The target was the Miro domain of mitochondrial Rho GTPase 3 from Arabidopsis thaliana. The site lay across several beta strands, bordered by loops and helices.

Target sequence: RKVVQCFVFGPKNAGKSALLNQFIGRSYDDDSNNNNGSTDEHYAVNMVKEPGVISDTDKTLVLKEVRIKDDGFMLSKEALAACDVAIFIYDSSDEYSWNRAVDMLAEVATIAKDSGYVFPCLMVAAKTDLDPFPVAIQESTRVTQDIGIDAPIPISSKLGDVSNLFRKILTAAEN

The starting binder, with 65 residues and three helices: SEERRRLLERTKGLAKRIIAQGGPEAQYKVDAAADILQVAKDKADTLTEQNLQAMLNFLEDLARQ

Computed backbone of the complex, before any changes:
């Protein structure tokens, strides 16, 4: 499929907005996730070369940042119909961030099952240049195995790790 | 460049059309098109042809839903 929509979940300060900005090559500017009741949706859209394909057809990848509210995230069940891949970003140095991302994954999976939507889910460990929280590797290994998904994909403030994530998203969307 | 300008105008035009045709059941695509339109207006000087083509591809996909 030539357009892939990836929904980006994760708690506040896990790195969602930074990821979207890096994807479109946008330097920090008035960032903003300051959601003062704003209805702005944050979409980052760019062309990405699909891994292992030498075709002249690049894929279009859309990253939709899913906003957070007090009791969950701001997303209607109908909006999930557009999701091709869901990623759940957490701060690898922060156990609370991890726990929130796991809760979000469980909630999204329940909504998707109840609505009949099927899409791959990926965990993304952000800020891997910092020390991980105690038992982070044990927890992430145990939980992802129990859920039946791949181990979290690490990214850091170093640019190279981020490009690999976009490639993995496209690979997941194919099957 | 001239092609960039054409892509920018086409992107803005399609986004406006999606917004105008939206109904209560199309709120998610209206919201996405509005975000794309705002980016196209605010960041016109920084968007490359590749960025604009990707934005246009997304809008075309939305319009077919």
């Amino acid at each position: 499929r030539k357009v892939v929509q990836c929904f980006v979940f994760g708690p506040k300060n896990a790195g969602k907005s930074a990821l979207l900005n890096q994807f479109i090559g946008r330097s920090y500017d008035d960032d903003s996730n300051n959601n003062n009741g704003s209805t702005d949706e944050h979409y980052a859209v760019n062309m990405v070369k699909e891994p292992g394909v030498i075709s002249d057809t690049d894929k279009t990848l859309v990253l939709k940042e899913v906003r957070i509210k007090d009791d969950g995230f701001m997303l209607s069940k109908e909006a999930l119909a557009a999701c091709d891949v869901a990623i759940f970003i957490y701060d690898s140095s922060d156990e609370y961030s991890w726990n929130r991302a796991v809760d979000m994954l469980a909630e999204v999976a329940t909504i998707a099952k109840d609505s009949g939507y099927v899409f791959p889910c990926l965990m993304v460990a952000a800020k891997t240049d910092l020390d991980p929280f105690p038992v982070a590797i044990q927890e992430s290994t145990r939980v992802t195995q129990d859920i039946g998904i791949d181990a979290p994909i690490p990214i850091s403030s170093k640019l190279g790790d981020v490009s690999n994530l976009f490639r993995k998203i496209l690979t997941a969307a194919e099957n | 460049s001239e092609e960039r300008r054409r892509l920018l105008e086409r992107t803005k035009g399609l986004a406006k059309r999606i917004i105008a045709q939206g109904g209560p059941e199309a709120q998610y695509k209206v919201d996405a098109a509005a975000d794309i339109l705002q980016v196209a207006k605010d960041k016109a000087d920084t968007l490359t042809e590749q960025n604009l083509q990707a934005m246009l591809n997304f809008l075309e996909d939305l319009a077919r839903q």

The binder's second and third helices faced the site, around target Tyr43, Val45 and Met47. All structures and outcomes here were computed, with none measured by experiment.

## Candidate 1: Y28K and F58P

Binder Tyr28 only grazed target Tyr43, while binder Phe58 rested against the target's Gln5, Tyr43, Val45 and Val62. Changing both was expected to hurt badly. No reliable pose emerged. Proline probably cost aromatic packing and disturbed the third helix, although neither change was tested alone.

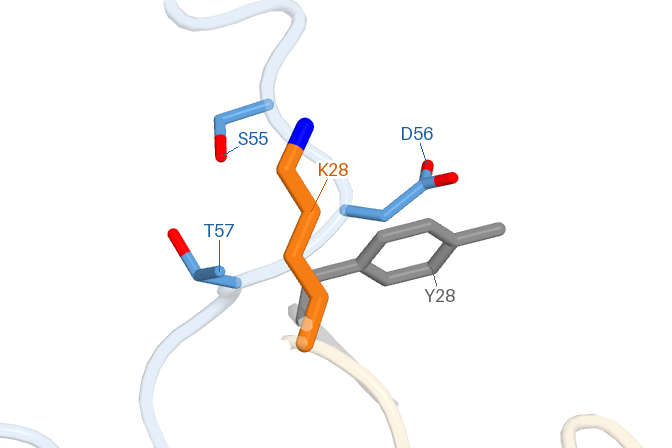
Y28K with the old binder overlaid on the new pose, showing the old side chain in gray, the new in orange, and target Ser55, Asp56 and Thr57 in blue. Throughout, dashed lines are the polar contacts of just the one model drawn; a bond that most other predictions lack is treated as absent in the text.

## Candidate 2: E3R

Glu3, on the binder's first helix, had no lasting contact with the target. Reversing its charge was expected to hurt severely, and left the binder's placement uncertain. The contacts did not explain this.

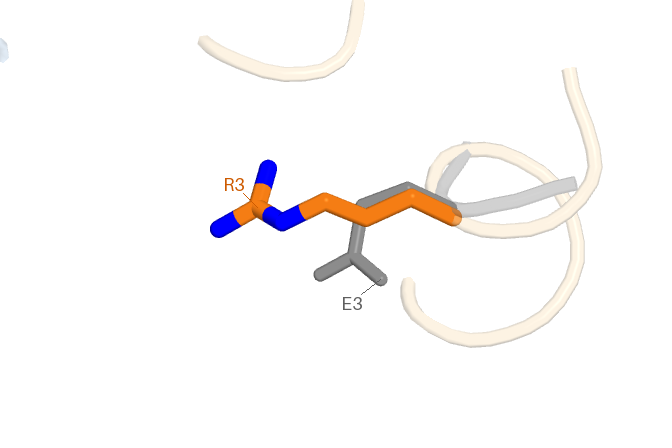
E3R, with no target residue near enough to draw.

## Candidate 3: A54Y

On the third helix, binder Ala54 sat against target Val45, Asn46 and Met47. Tyrosine here was expected to hurt greatly. The binder found no convincing pose, probably because the ring could not fit where a methyl group had.

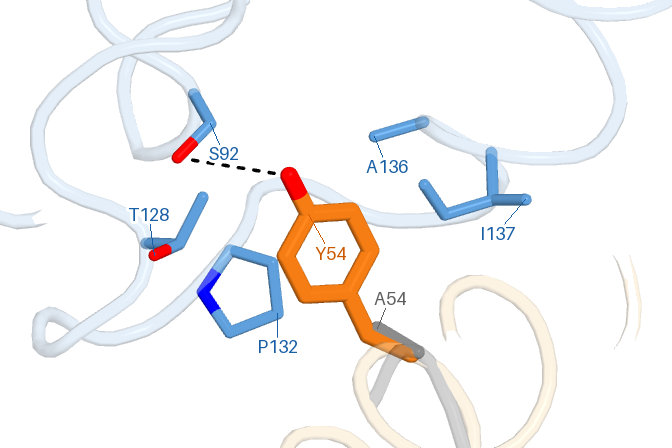
A54Y, with the old binder overlaid on the new pose, near target Thr128, Pro132 and Ile137.

## Candidate 4: A32W

Ala32, on the binder's second helix, leaned on target Tyr43. The change to tryptophan was expected to hurt badly. The pose became unreliable, suggesting too little room for an indole.

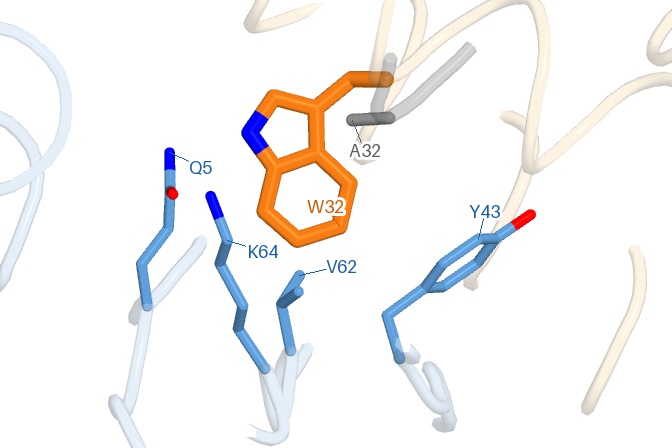
A32W among target Gln5, Tyr43, Val62 and Lys64.

## Candidate 5: D35I

A turn further along, binder Asp35 touched target His42 and Tyr43 and hydrogen-bonded to the latter's backbone. Isoleucine was expected to hurt a great deal. No dependable pose remained, perhaps because a nonpolar side chain could not supply that bond.

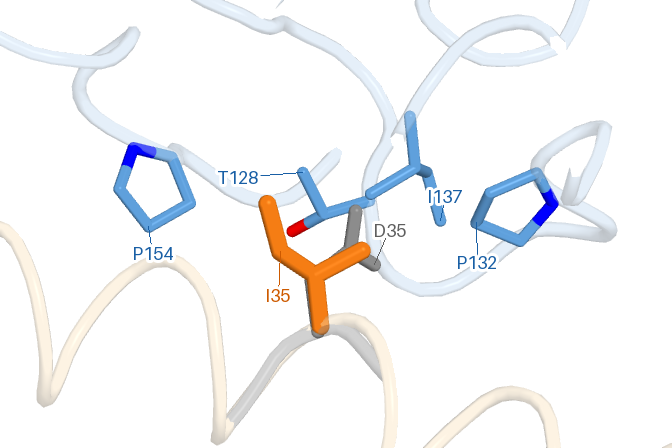
D35I, with the old binder overlaid on the new pose, near target Pro132, Ile137 and Pro154.

## Candidate 6: Q50Y

Gln50, early in the binder's third helix, lay against target Met47. This change was expected to hurt severely. Tyrosine touched target Asn46 and Met47 and hydrogen-bonded to Asp58 and the Met47 backbone, but the pose shifted. Binder Ala54 lost Met47, and binder Asp35 approached the like-charged target Glu41, which may have outweighed the gains.

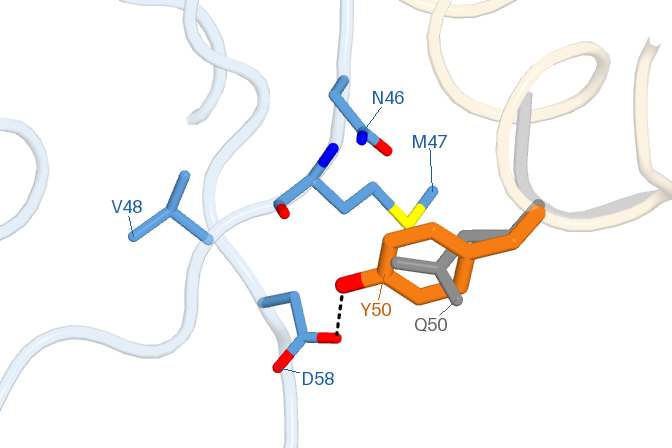
Q50Y beside target Asn46, Met47 and Asp58.

## Candidate 7: K16R and A44P

Neither Lys16, in the binder's first helix, nor Ala44, in the loop after its second, touched the target consistently. Together the changes were expected to help, and both entered the parent sequence. Neither new residue made steady contact, and binder Asp61 lost its salt bridge to target Arg1, so contacts offered no explanation. Proline may have stiffened the loop, but its effect was never isolated.

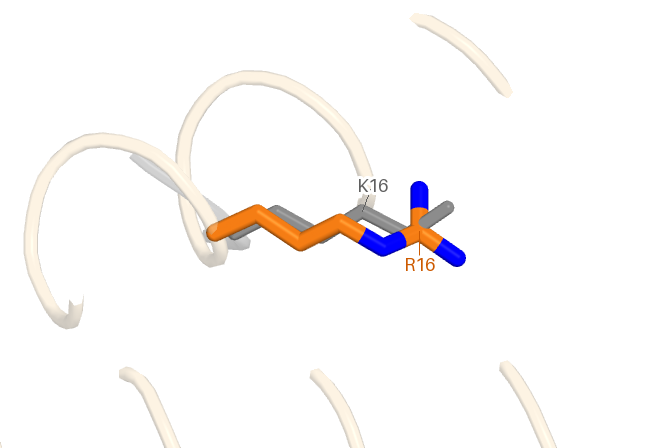
K16R, with no target residue within drawing distance.

## Candidate 8: A54N

Asparagine replaced binder Ala54, the small residue against target Val45, Asn46 and Met47. It was expected to hurt greatly, and the binder could not be placed with confidence. Even modest polar bulk seemed too much here.

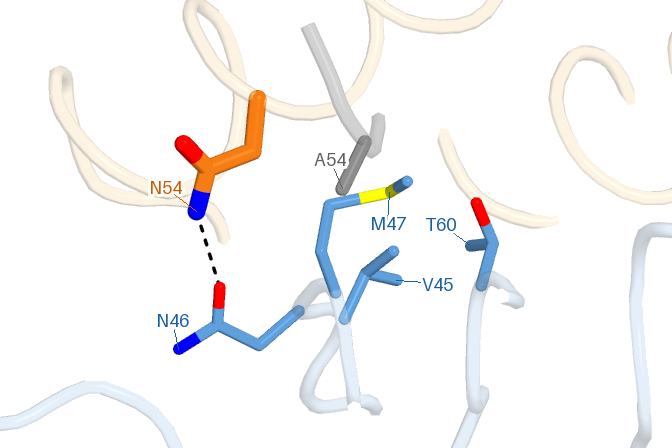
A54N beside target Val45, Asn46, Met47 and Thr60.

## Candidate 9: A32I and T46W

Binder Ala32 touched target Tyr43, and Thr46, in the binder's loop, hydrogen-bonded to target Arg26. Enlarging both was expected to hurt badly. No trustworthy pose appeared, which could have reflected crowding, the lost hydrogen bond or both.

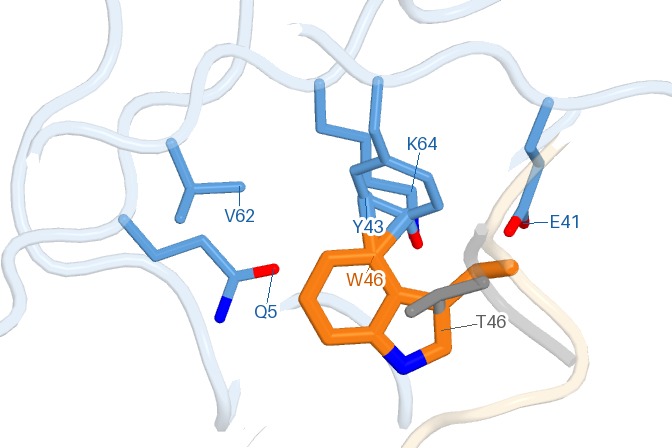
T46W, with the old binder overlaid on the new pose, near target Glu41, Tyr43 and Val62.

## Candidate 10: T46W

Here tryptophan alone replaced binder Thr46, the partner of target Arg26. This too was expected to hurt severely. It was enough to unsettle the pose, suggesting that the loop needed threonine's small size or its hydroxyl.

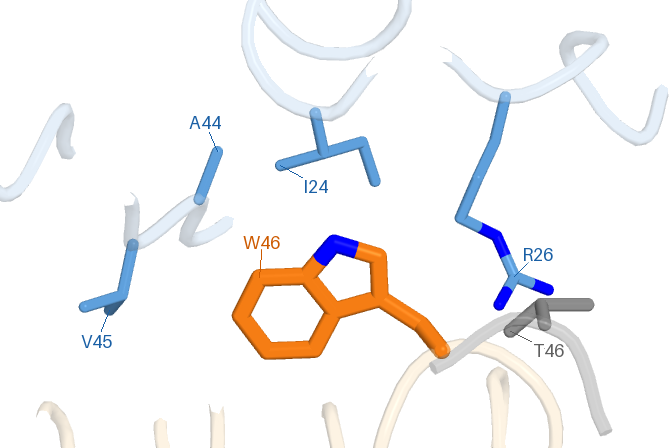
T46W beside target Ile24, Arg26 and Val45.

## Candidate 11: K43E

In the parent sequence, loop residue Lys43 only brushed target Asn36. The charge reversal was expected to hurt. Glutamate did form a salt bridge with target Arg26, and other contacts appeared, but binder Ala54 lost its packing against target Met47. That loss may have mattered, though the contacts gave no clear answer.

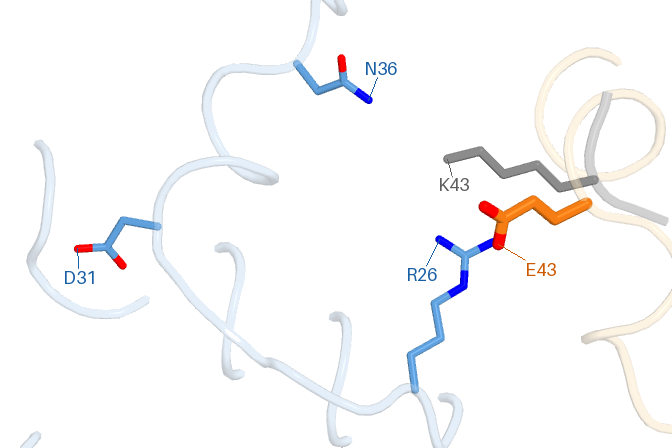
K43E with target Arg26, Asp31 and Asn36.

## Candidate 12: D42Q and N51L

Asp42, ending the binder's second helix, grazed target Asn36, while Asn51, on its third, lightly touched target Ile24, Val45 and Asn46. The pair of changes was expected to hurt. In a different pose, binder Gln42 had no steady partner and Leu51 met target Tyr43 and Val62. Leucine may have drawn the helix toward that hydrophobic patch, but the changes were not separated.

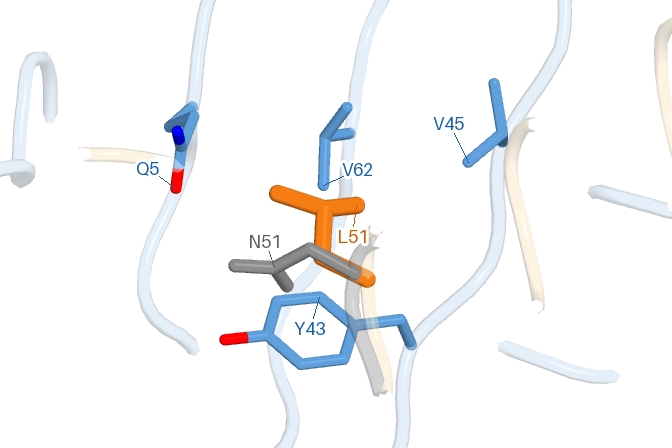
N51L, with the old binder overlaid on the new pose, near target Tyr43, Val45 and Val62.

## Candidate 13: T46W and A54H

Binder Thr46 bonded to target Arg26, and binder Ala54 nestled against target Val45, Asn46 and Met47. Rings at both positions were expected to hurt greatly, and no credible pose resulted. Since T46W had done this alone, histidine's share was unknown.

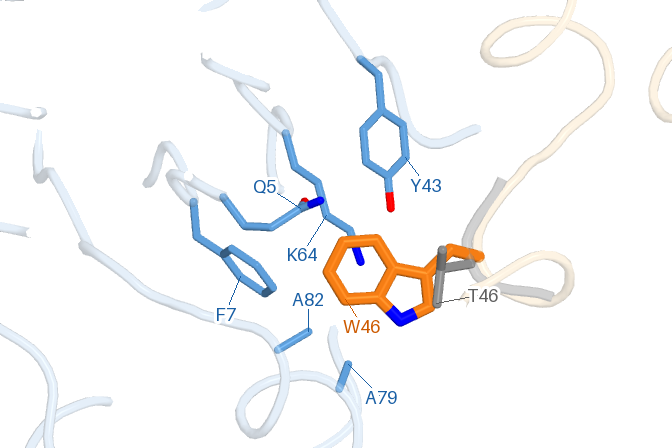
T46W, with the old binder overlaid on the new pose, near target Phe7, Tyr43 and Lys64.

## Candidate 14: I36L and V39R

On the binder's second helix, Ile36 had no regular target contact and Val39 skimmed target Arg26. These changes were expected to make little difference and were not kept. Leucine grazed target Tyr43 and Val45. Arginine formed a salt bridge with target Glu41 but also lay against positive Arg26, so attraction and repulsion may have cancelled.

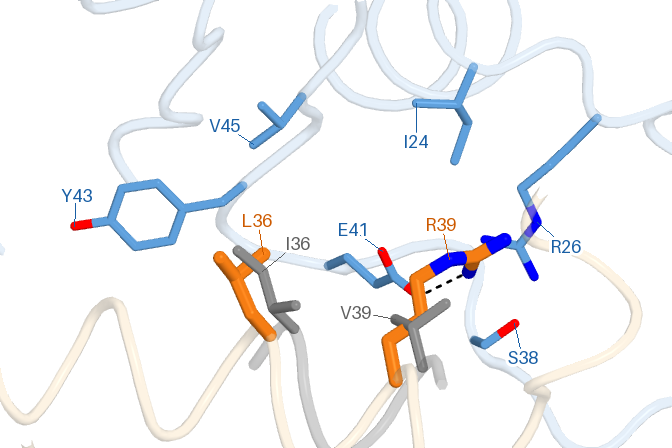
V39R and I36L with target Arg26, Glu41, Tyr43 and Val45.

## Candidate 15: N51Q

Binder Asn51 only just reached target Ile24, Val45 and Asn46. Lengthening it to glutamine was expected to help, and the change joined the parent sequence. Gln51 hydrogen-bonded to the backbone of target Ile24, and binder Met55 settled against target Val45. The extra methylene probably brought the amide within bonding range.

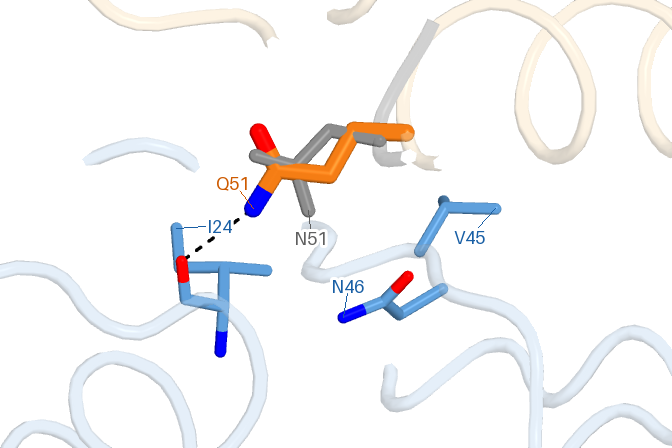
N51Q beside target Ile24, Val45 and Asn46.

## Candidate 16: N57D

Asn57, on the binder's third helix, touched target Lys2 and hydrogen-bonded to target Thr60. Aspartate was expected neither to help nor to hurt, so asparagine stayed. The new residue kept the hydrogen bond and added a salt bridge to Lys2. Losses elsewhere perhaps offset this, as binder Gln50 let go of target Asn46, and binder Ala54 of target Met47.

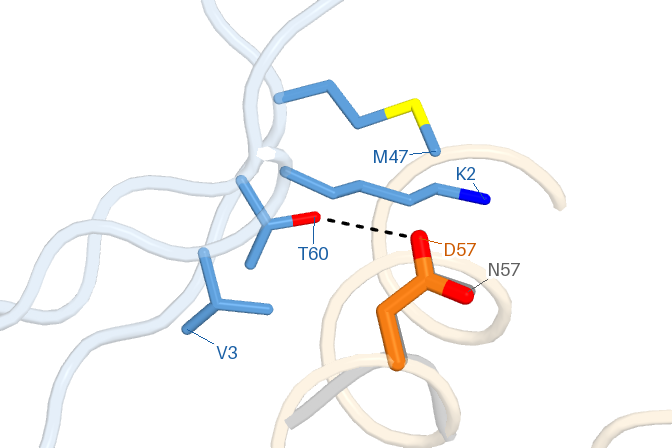
N57D with target Lys2, Val3, Met47 and Thr60.

## Candidate 17: K43N

By now binder Lys43 formed a salt bridge with target Glu41, close to the target's positive Arg26. Asparagine was expected to leave things much the same and was not adopted. It merely brushed Arg26, and removing the charge probably gave up an attraction along with a repulsion.

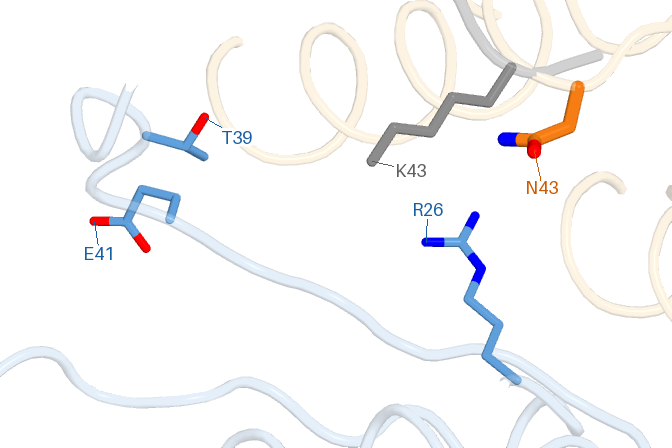
K43N beside target Arg26, Thr39 and Glu41.

## Candidate 18: K43R

Arginine replaced the same binder lysine, near target Glu41 and Arg26. This change was expected to help, and it was kept. Arg43 preserved the Glu41 salt bridge and gained packing against Arg26. Flat guanidinium groups can stack despite their like charges, which may explain the advantage.

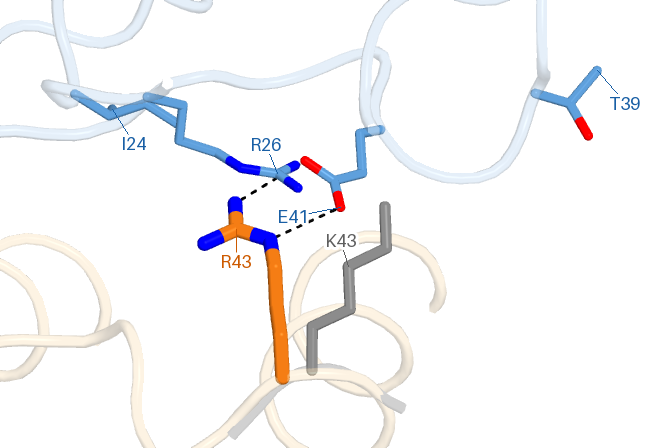
K43R with target Ile24, Arg26, Thr39 and Glu41.

## The resulting design

Candidate 18 was the best overall, carrying K16R, K43R, A44P and N51Q. Together these changes were expected to help greatly relative to the start, and the interface was predicted with confidence.

Final sequence: SEERRRLLERTKGLARRIIAQGGPEAQYKVDAAADILQVAKDRPDTLTEQQLQAMLNFLEDLARQ

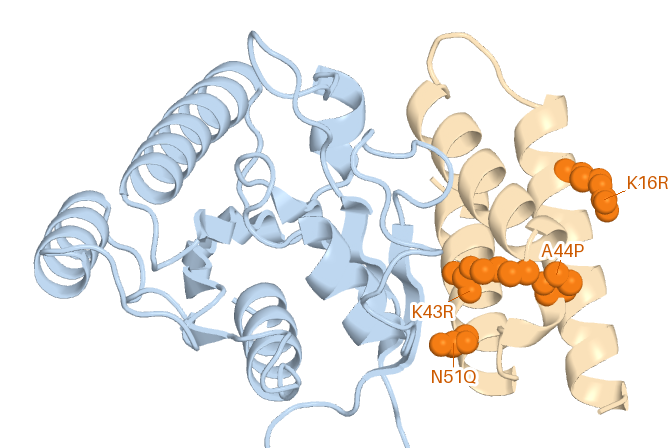
The final complex, with the target in pale blue, the binder in pale orange and the changed side chains as orange spheres.

## What this target wanted

The predictions favored two aromatic binder residues over the target's strands. Phe58 covered target Gln5, Tyr43, Val45 and Val62. Binder Tyr28, in the final model, hydrogen-bonded to target Gln5 and lay against Phe7, Tyr43, Lys64, Ala79 and Ala82. Where the helices pressed close, the models preferred alanine at binder positions 32 and 54, along with aspartate over isoleucine at 35.

Around the rim, they favored polar side chains of suitable reach: binder Gln50 at target Asn46 and Met47, binder Gln51 at the target's Ile24 backbone, and binder Arg43 at target Glu41 and Arg26. Either asparagine or aspartate at binder position 57 served target Thr60. Binder Arg16 and Pro44 were supported only as a pair.

The predictions argued against bulk at binder positions 32, 46 and 54, tyrosine at 50, charge reversal at 3 or 43, and probably proline within the third helix. They also gave no assured reward for new hydrogen bonds or salt bridges, particularly when existing packing was lost.